# Fitting a nanobody to a Clostridium PHP domain protein

How does one binder satisfy both oily and charged surfaces? The site on this PHP domain protein from Clostridium sets exposed hydrophobic side chains on a helix beside lysines and a histidine-rich patch. The first offer surface to bury, while the others need polar partners to replace any water they lose.

Target: MMNIDFHVHGLLSKKSKFDEELFLQAIENAKENGLNAFVLCEHFNAKDIYSIQSYLRENYEYEYDRYIVNDFSVFIGMEIDIKNEGHVILCGNRDNIEEIRKNLEDYITKPNFIDFEELLDMGEKCECLMIGSHPYRETHKLYLQPKELLKRLHALDLNATDIHSRGLEIVENEVKNLSQELNISYVTGSDSHYPIQLGSVRTIFNKNISTVKELINLIRENKYKVEVSKAIDLKVFSAKITKQYIKEKIIELDNKKIDI

Starting nanobody: QVQLQESGGGLVQAGDSLRLSCAASGRTDNIYPMGWFRQAPGKEREFVAASRYNGFAADSVKGRFTISRNNAKNTVYLQMNSLKPEDTAVYYCVALVYDEDDDDDDDDDLVYWGQGTQVTVSS

Co-folded model of the target and the binder:
Amino acid sequence: MMNIDFHVHGLLSKKSKFDEELFLQAIENAKENGLNAFVLCEHFNAKDIYSIQSYLRENYEYEYDRYIVNDFSVFIGMEIDIKNEGHVILCGNRDNIEEIRKNLEDYITKPNFIDFEELLDMGEKCECLMIGSHPYRETHKLYLQPKELLKRLHALDLNATDIHSRGLEIVENEVKNLSQELNISYVTGSDSHYPIQLGSVRTIFNKNISTVKELINLIRENKYKVEVSKAIDLKVFSAKITKQYIKEKIIELDNKKIDI
Amino acid sequence: QVQLQESGGGLVQAGDSLRLSCAASGRTDNIYPMGWFRQAPGKEREFVAASRYNGFAADSVKGRFTISRNNAKNTVYLQMNSLKPEDTAVYYCVALVYDEDDDDDDDDDLVYWGQGTQVTVSS
Repeated sequence: MMNIDFHVHGLLSKKSKFDEELFLQAIENAKENGLNAFVLCEHFNAKDIYSIQSYLRENYEYEYDRYIVNDFSVFIGMEIDIKNEGHVILCGNRDNIEEIRKNLEDYITKPNFIDFEELLDMGEKCECLMIGSHPYRETHKLYLQPKELLKRLHALDLNATDIHSRGLEIVENEVKNLSQELNISYVTGSDSHYPIQLGSVRTIFNKNISTVKELINLIRENKYKVEVSKAIDLKVFSAKITKQYIKEKIIELDNKKIDI
Repeated sequence: QVQLQESGGGLVQAGDSLRLSCAASGRTDNIYPMGWFRQAPGKEREFVAASRYNGFAADSVKGRFTISRNNAKNTVYLQMNSLKPEDTAVYYCVALVYDEDDDDDDDDDLVYWGQGTQVTVSS
């Protein structure tokens, strides 16, 4: 049985440095909250995006399409900004994900993001799992993209941050209705940037999965369940407050070191 | 900019009640989560309770503390019943304002803190 979160960030923000101890804390918090896998999908334009991938390559076994980190499965992806507007998660083999990032180098700065169709072409060529992130988020309204393009996604993201922000009933209905209109599925993503948020949502498969191709097949067949934690508001609120507090403390410490 | 003003702290005995208030000013056109953290001497700040559309509280205070909210006044209230000496802390109001379309990062939320109000529960 696999309990997976499809939307996880290991970095505190796009501008934050990779912190190995914080990443391992995220793995342990995920395990303690009943997960045994997640998709690590850093923002594609995060300054330290390569550091976490290099850390994984140097320290952990890679089997089929995921790293094994202390008996926890870490699938590799990116969350990518697209033109006019929204986010798309690509999850795939680590070499394909890194190649896609190189091909996105000209598109890393707003407003010069890649066209949605071009990104879909890249994802399909590299056989990636393609998830539409938080499609109704006010700052990244993916739902406005052309429906013929949205139908090429494998799933939409029932997002824990959106649920906390706008309420479970509203967000679940929006995502369910859009997925039905497009004839695609939906999965869950915490959108975690701090370990406390892990376990807020999960997608449950009846077997362990080691390849992205099998993830795509099972998502297309709707052979899974989704679950929203009753503690979701506590997890998301506490994570966001703690994240900001820690970011401020890091800035204070860095300023002291610069003055040396 | 959001400014938070707490009130209602004080010295009470175990078993007593207190009601904390926190009024927000500045950004009043959206409903954003507001709530309370507390910091006991020698400890880190810990979550107590918060509300946006629904209230939620830490397990340590469930059943004793109740969060409520007046959206017309942008004010959140913490009703603290059956107070224990271990509830002694500085109670900080906090607001989490989701960042509107930021140019670089959709996870940069704005967090605002009040100045804190002391709650002391004597045995």

Numbering is sequential along each chain, without an antibody scheme. All structures and outcomes here are a model's predictions, unverified by experiment. Each variant is compared with its parent, the best design so far.

## 1. Binder positions 33 and 108

Q: Pro33 in CDR1 touches target Phe237, and Asp108 in CDR3 pairs with target Lys247. Do phenylalanine in place of Pro33 and glycine in place of Asp108 reduce the binder's hold?

A: Yes, the predicted hold is greatly reduced, and no reliable pose emerges. Crowding or the lost salt bridge could be responsible. The parent stays.

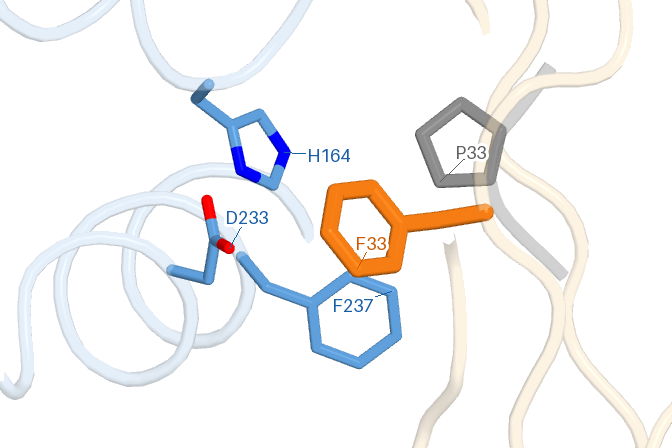
Phenylalanine in place of Pro33 near target His164 and Phe237, with the old side chain gray, the new orange and the target blue. These views use one predicted model apiece and draw its polar contacts as dashes; the text follows the consensus of the predictions, so the two can differ.

## 2. Binder positions 56 and 105

Q: Phe56 in CDR2 covers target Asp233, Leu234 and Phe237, while Asp105 in CDR3 touches target Lys14. What do tryptophan in place of Phe56 and asparagine in place of Asp105 do to affinity?

A: They reduce predicted affinity and are dropped. The pose is uncertain, so neither the larger ring nor the missing charge can be singled out.

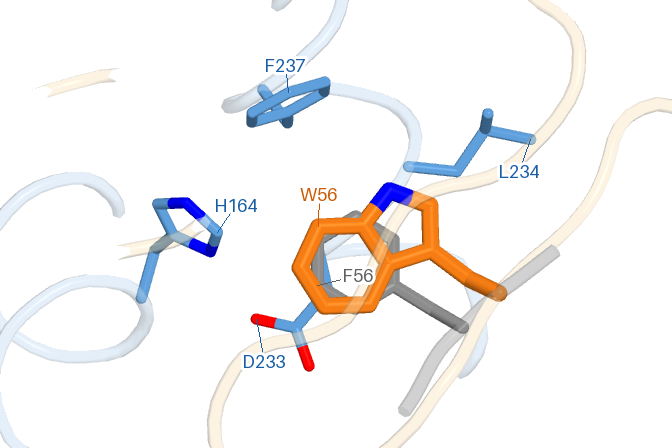
Tryptophan in place of Phe56, with target Asp233, Leu234 and Phe237.

## 3. Binder position 56

Q: At that same patch, does arginine in place of Phe56 outperform the parent?

A: No, they are predicted to bind alike, and Phe56 stays. Arginine reaches target Lys230, Ala231 and Leu234, hydrogen-bonding to the Lys230 backbone. These contacts may compensate for the lost ring.

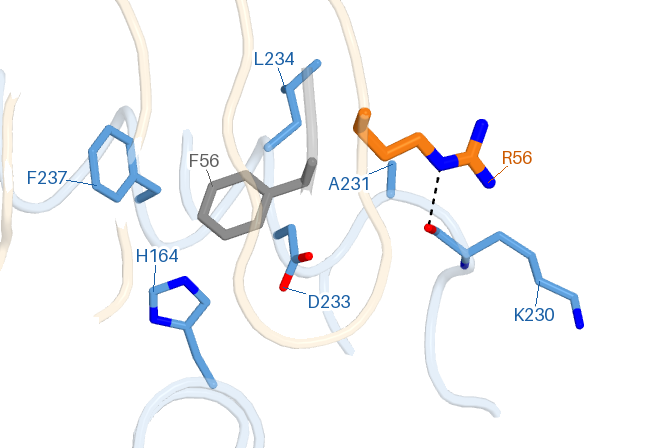
Arginine in place of Phe56, with target Lys230, Ala231 and Leu234.

## 4. Binder positions 56, 98 and 106

Q: In CDR3, Tyr98 hydrogen-bonds to target His164 and touches Ser165 and Lys240. Asp106 bonds to target His87 and Arg137, though near acidic Glu79 and Asp191. Do isoleucine in place of Phe56, leucine in place of Tyr98 and tyrosine in place of Asp106 loosen the hold?

A: Yes, the modelled hold is far weaker, with no dependable pose. Tyrosine may suit the polar pocket poorly, but the three edits are inseparable. None is kept.

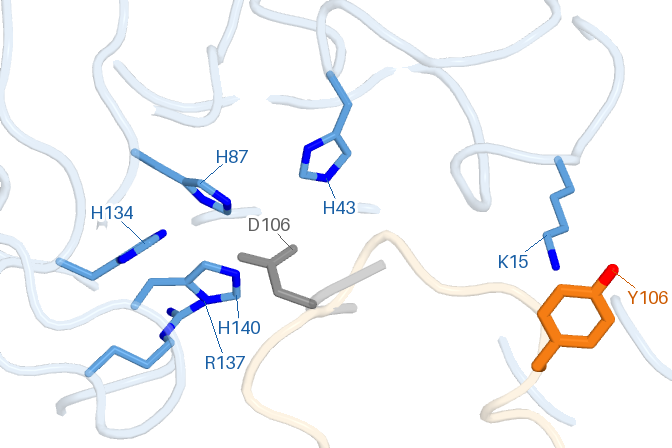
Tyrosine in place of Asp106, overlaid on the parent's pose, with target His87, Arg137 and His140.

## 5. Binder position 98

Q: Tyr98 meets target His164, Ser165 and Lys240. What does alanine in place of Tyr98 do to affinity?

A: It raises predicted affinity, giving a new parent. Alanine makes no lasting contact, but binder Asp108 gains a salt bridge to target Lys243. Removing the ring perhaps lets CDR3 settle more comfortably.

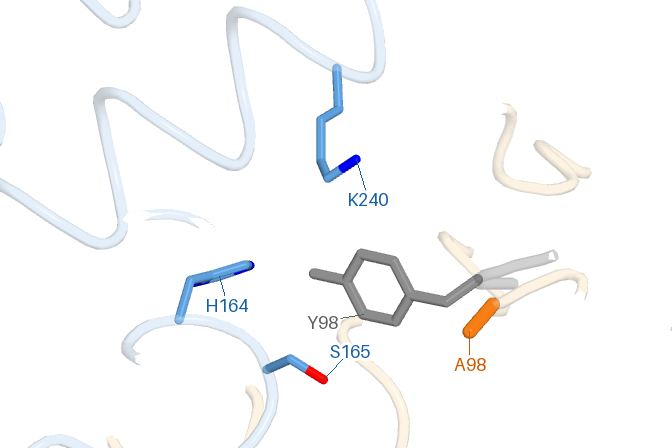
Alanine in place of Tyr98, with target His164, Ser165 and Lys240.

## 6. Binder positions 52 and 100

Q: Arg52 in CDR2 hydrogen-bonds to the backbone of target Ser165, while Glu100 in CDR3 has no steady partner. Do asparagine in place of Arg52 and leucine in place of Glu100 outperform the parent?

A: Yes, the variant is predicted to bind better, and both edits carry forward. Asn52 hydrogen-bonds to target His164 and Asp233, and binder Tyr53 now lies along target Ser165, Arg166 and Gly167. Leu100 makes no steady contact here. The shorter amide plausibly lets CDR2 approach, though neither edit is tested alone.

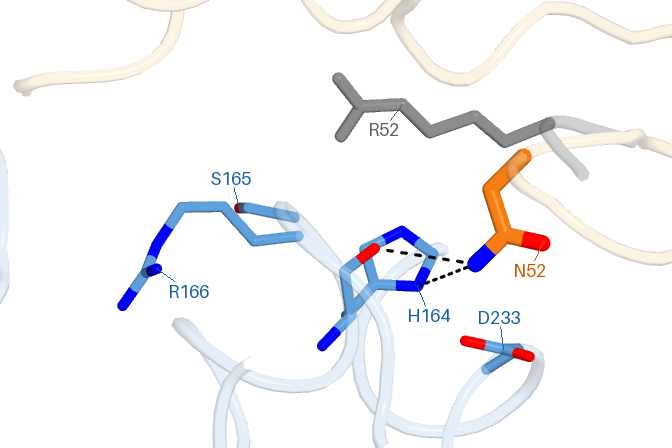
Asparagine in place of Arg52, with target His164, Ser165 and Asp233.

## 7. Binder positions 33, 56 and 103

Q: Pro33 and Phe56 now both touch target His164 and Phe237, while Asp103 in CDR3 grazes target Lys110. Do arginine in place of Pro33, serine in place of Phe56 and tyrosine in place of Asp103 weaken the hold?

A: Yes, the computed hold falls sharply, leaving no trustworthy pose. Adding bulk and charge beside target Phe237 while uncovering it may be costly. The parent stays.

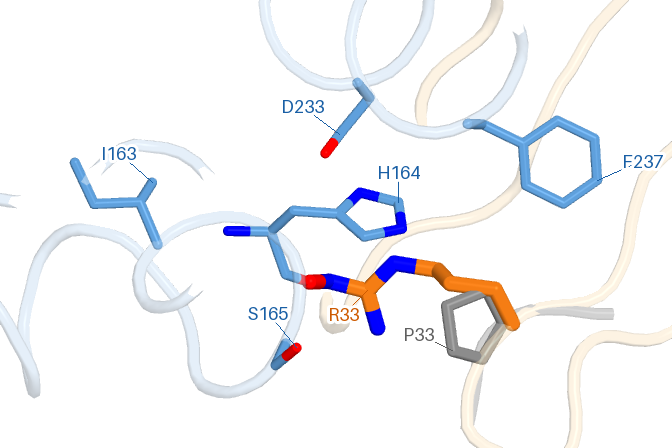
Arginine in place of Pro33, with target His164, Asp233 and Phe237.

## 8. Binder positions 56, 94 and 104

Q: Val94 in CDR3 joins Phe56 against target Phe237, and the Asp104 backbone hydrogen-bonds to target Lys14. What do valine in place of Phe56, threonine in place of Val94 and methionine in place of Asp104 do to affinity?

A: They greatly reduce predicted affinity and are discarded. Without a credible pose, thinner hydrophobic cover over target Phe237 is only a possible cause.

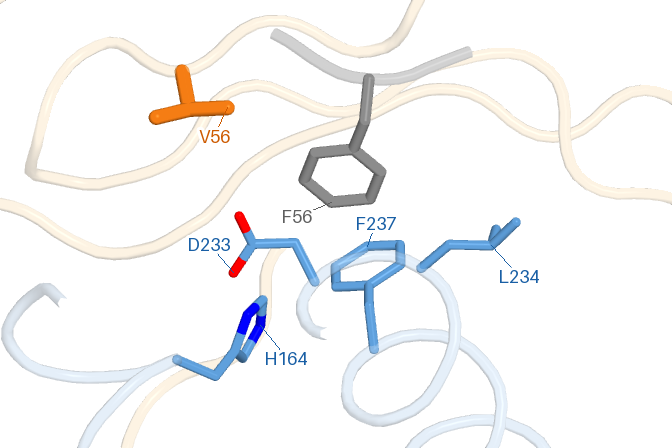
Valine in place of Phe56, overlaid on the parent's pose, with target Leu234 and Phe237.

## 9. Binder position 109

Q: Asp109 in CDR3 forms a salt bridge with target Lys240. Does serine in place of Asp109 outperform the parent?

A: No, predicted binding is similar, so the parent stays. Serine only brushes target Lys240 and Gln244. The bridge probably contributes little, as is common when water competes for both charges.

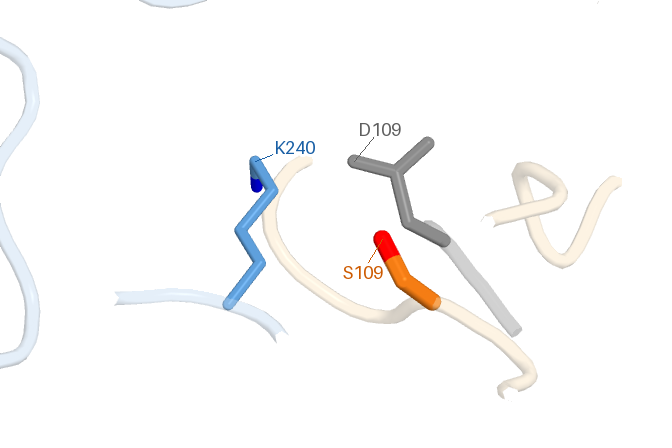
Serine in place of Asp109, with target Lys240.

## 10. Binder positions 96 and 105

Q: Leu96 in CDR3 rests against target Phe237 and Lys240, and Asp105 against target Lys14. Do phenylalanine in place of Leu96 and asparagine in place of Asp105 reduce the hold?

A: Yes, the predicted hold is much weaker, and both are dropped. Phe96 adds target Ile241, but binder Phe47, Tyr53 and Val94 lose contacts, suggesting that the ring displaces its neighbours. Asn105 only skims target Ser13 and Lys14 and, having also featured in variant 2, may share the blame.

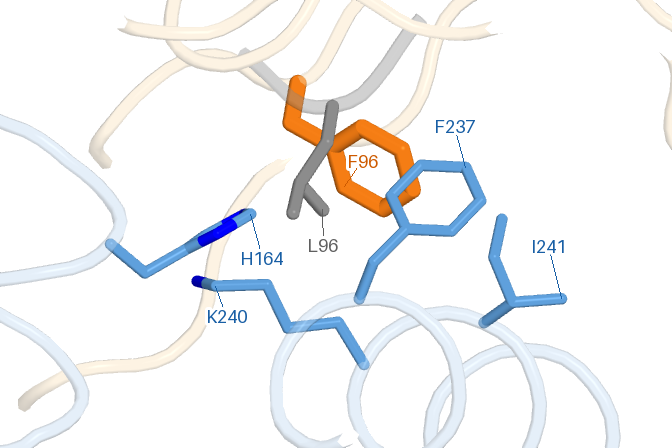
Phenylalanine in place of Leu96, with target Phe237, Lys240 and Ile241.

## 11. Binder positions 33 and 57

Q: Pro33 touches target His164 and Phe237, while Ala57 in CDR2 has no steady contact. What do threonine in place of Pro33 and serine in place of Ala57 do to affinity?

A: They raise predicted affinity, and both are kept. Thr33 still touches target Phe237 and hydrogen-bonds to His164, while binder Tyr32 gains target His164 and Ser165. A small side chain bearing both methyl and hydroxyl seems suited to this boundary, although Ser57, still without a partner, may help indirectly.

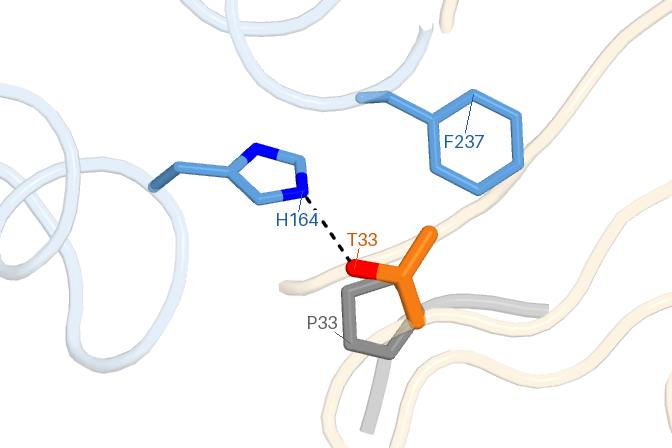
Threonine in place of Pro33, with target His164 and Phe237.

## 12. Binder positions 97, 108 and 109

Q: In CDR3, Val97 has no steady partner, while Asp108 and Asp109 pair with target Lys247 and Lys240. Do alanine in place of Val97, asparagine in place of Asp108 and valine in place of Asp109 outperform the parent?

A: Yes, modelled binding improves, making this the parent. Asn108 hydrogen-bonds to target Lys247, Val109 leans on target Lys240, and Ala97 has no lasting contact. Shedding two charges may ease repulsion within this acidic loop, though individual contributions are unknown.

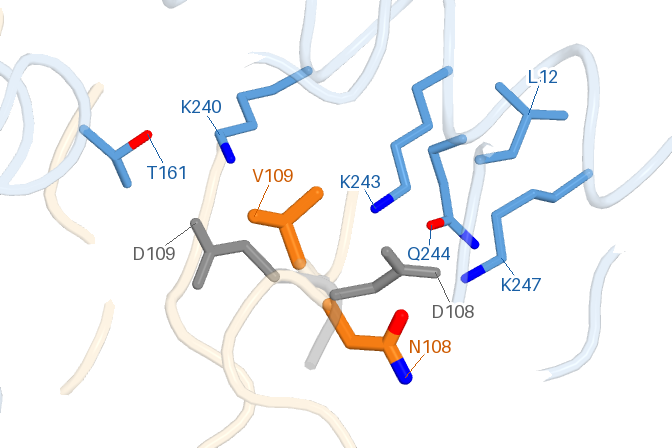
Asparagine in place of Asp108 and valine in place of Asp109, with target Lys240 and Lys247.

## 13. Binder positions 53, 98 and 103

Q: Tyr53 lies along target Ser165 to Gly167, bonding to the Ser165 backbone. Ala98 has no steady contact, and Asp103 pairs with target Lys110. Do threonine in place of Tyr53, proline in place of Ala98 and glutamate in place of Asp103 loosen the hold?

A: No, the predicted hold is about the same, and the parent stays. Thr53 just reaches target Gly167, while Pro98 and Glu103 lack steady partners. New bonds from binder Asp104 to target Lys15 and binder Asp107 to target Lys240 may compensate.

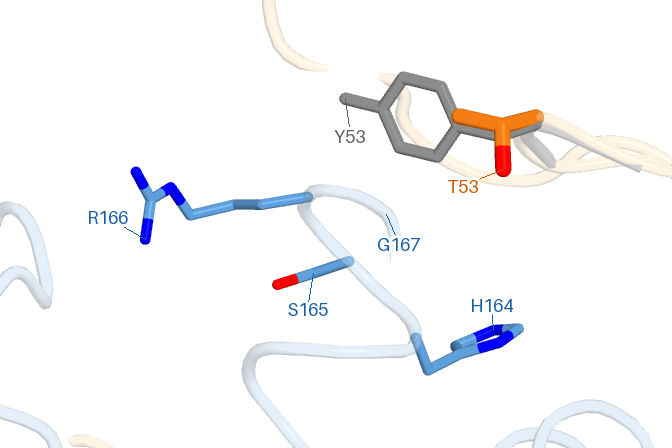
Threonine in place of Tyr53, with target Ser165, Arg166 and Gly167.

## 14. Binder positions 98 and 103

Q: With Tyr53 retained, what do proline in place of the uncontacted Ala98 and glutamate in place of Asp103, the partner of target Lys110, do to affinity?

A: They leave predicted affinity essentially unchanged and are not kept. Pro98 again has no partner, and Glu103 only grazes target Lys110. Together with variant 13, this suggests that neither that salt bridge nor the Tyr53 ring is essential.

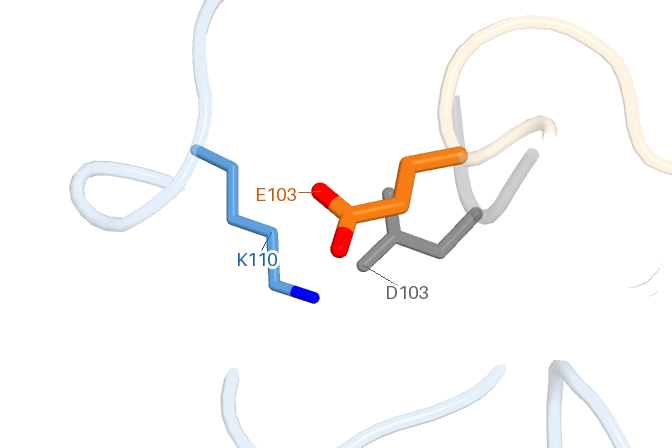
Glutamate in place of Asp103, with target Lys110.

## What the target wants

Variant 12 is the best overall, with a confidently modelled interface and far better predicted binding than the start.

Final nanobody: QVQLQESGGGLVQAGDSLRLSCAASGRTDNIYTMGWFRQAPGKEREFVAASNYNGFSADSVKGRFTISRNNAKNTVYLQMNSLKPEDTAVYYCVALAADLDDDDDDDNVLVYWGQGTQVTVSS

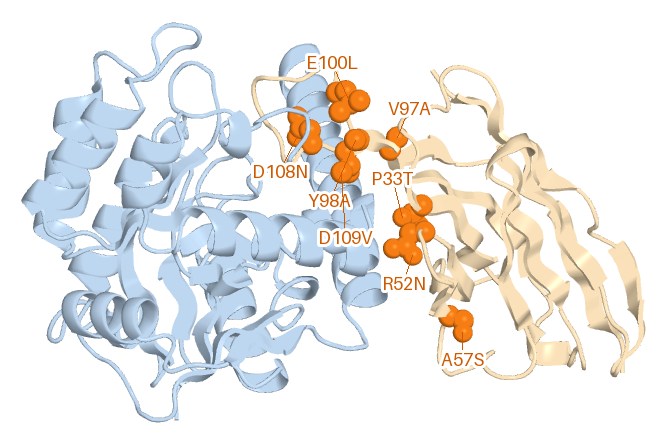
The final complex, with the target pale blue, the binder pale orange and side chains that differ from the start as orange spheres.

The predictions favor hydrophobic cover over target Leu234, Phe237 and Ile241, supplied by binder Phe37, Phe47, Ala50, Phe56, Val94, Leu96 and Val111. Arginine is tolerated at 56. Beside target His164, they favor compact hydrogen-bonding side chains, Thr33 and Asn52, with alanine rather than tyrosine at 98.

In the final model, binder Asp106 engages target His87, His134 and Arg137, and binder Asp107 engages target His193, Lys240 and Lys243. Not every lysine needs an acid, however, since neutral residues serve at binder positions 108 and 109.

The predictions discourage bulk at binder positions 33 and 96, smaller side chains or tryptophan at 56, and replacing Asp105 or Asp106. Each warning comes from combined edits and remains tentative.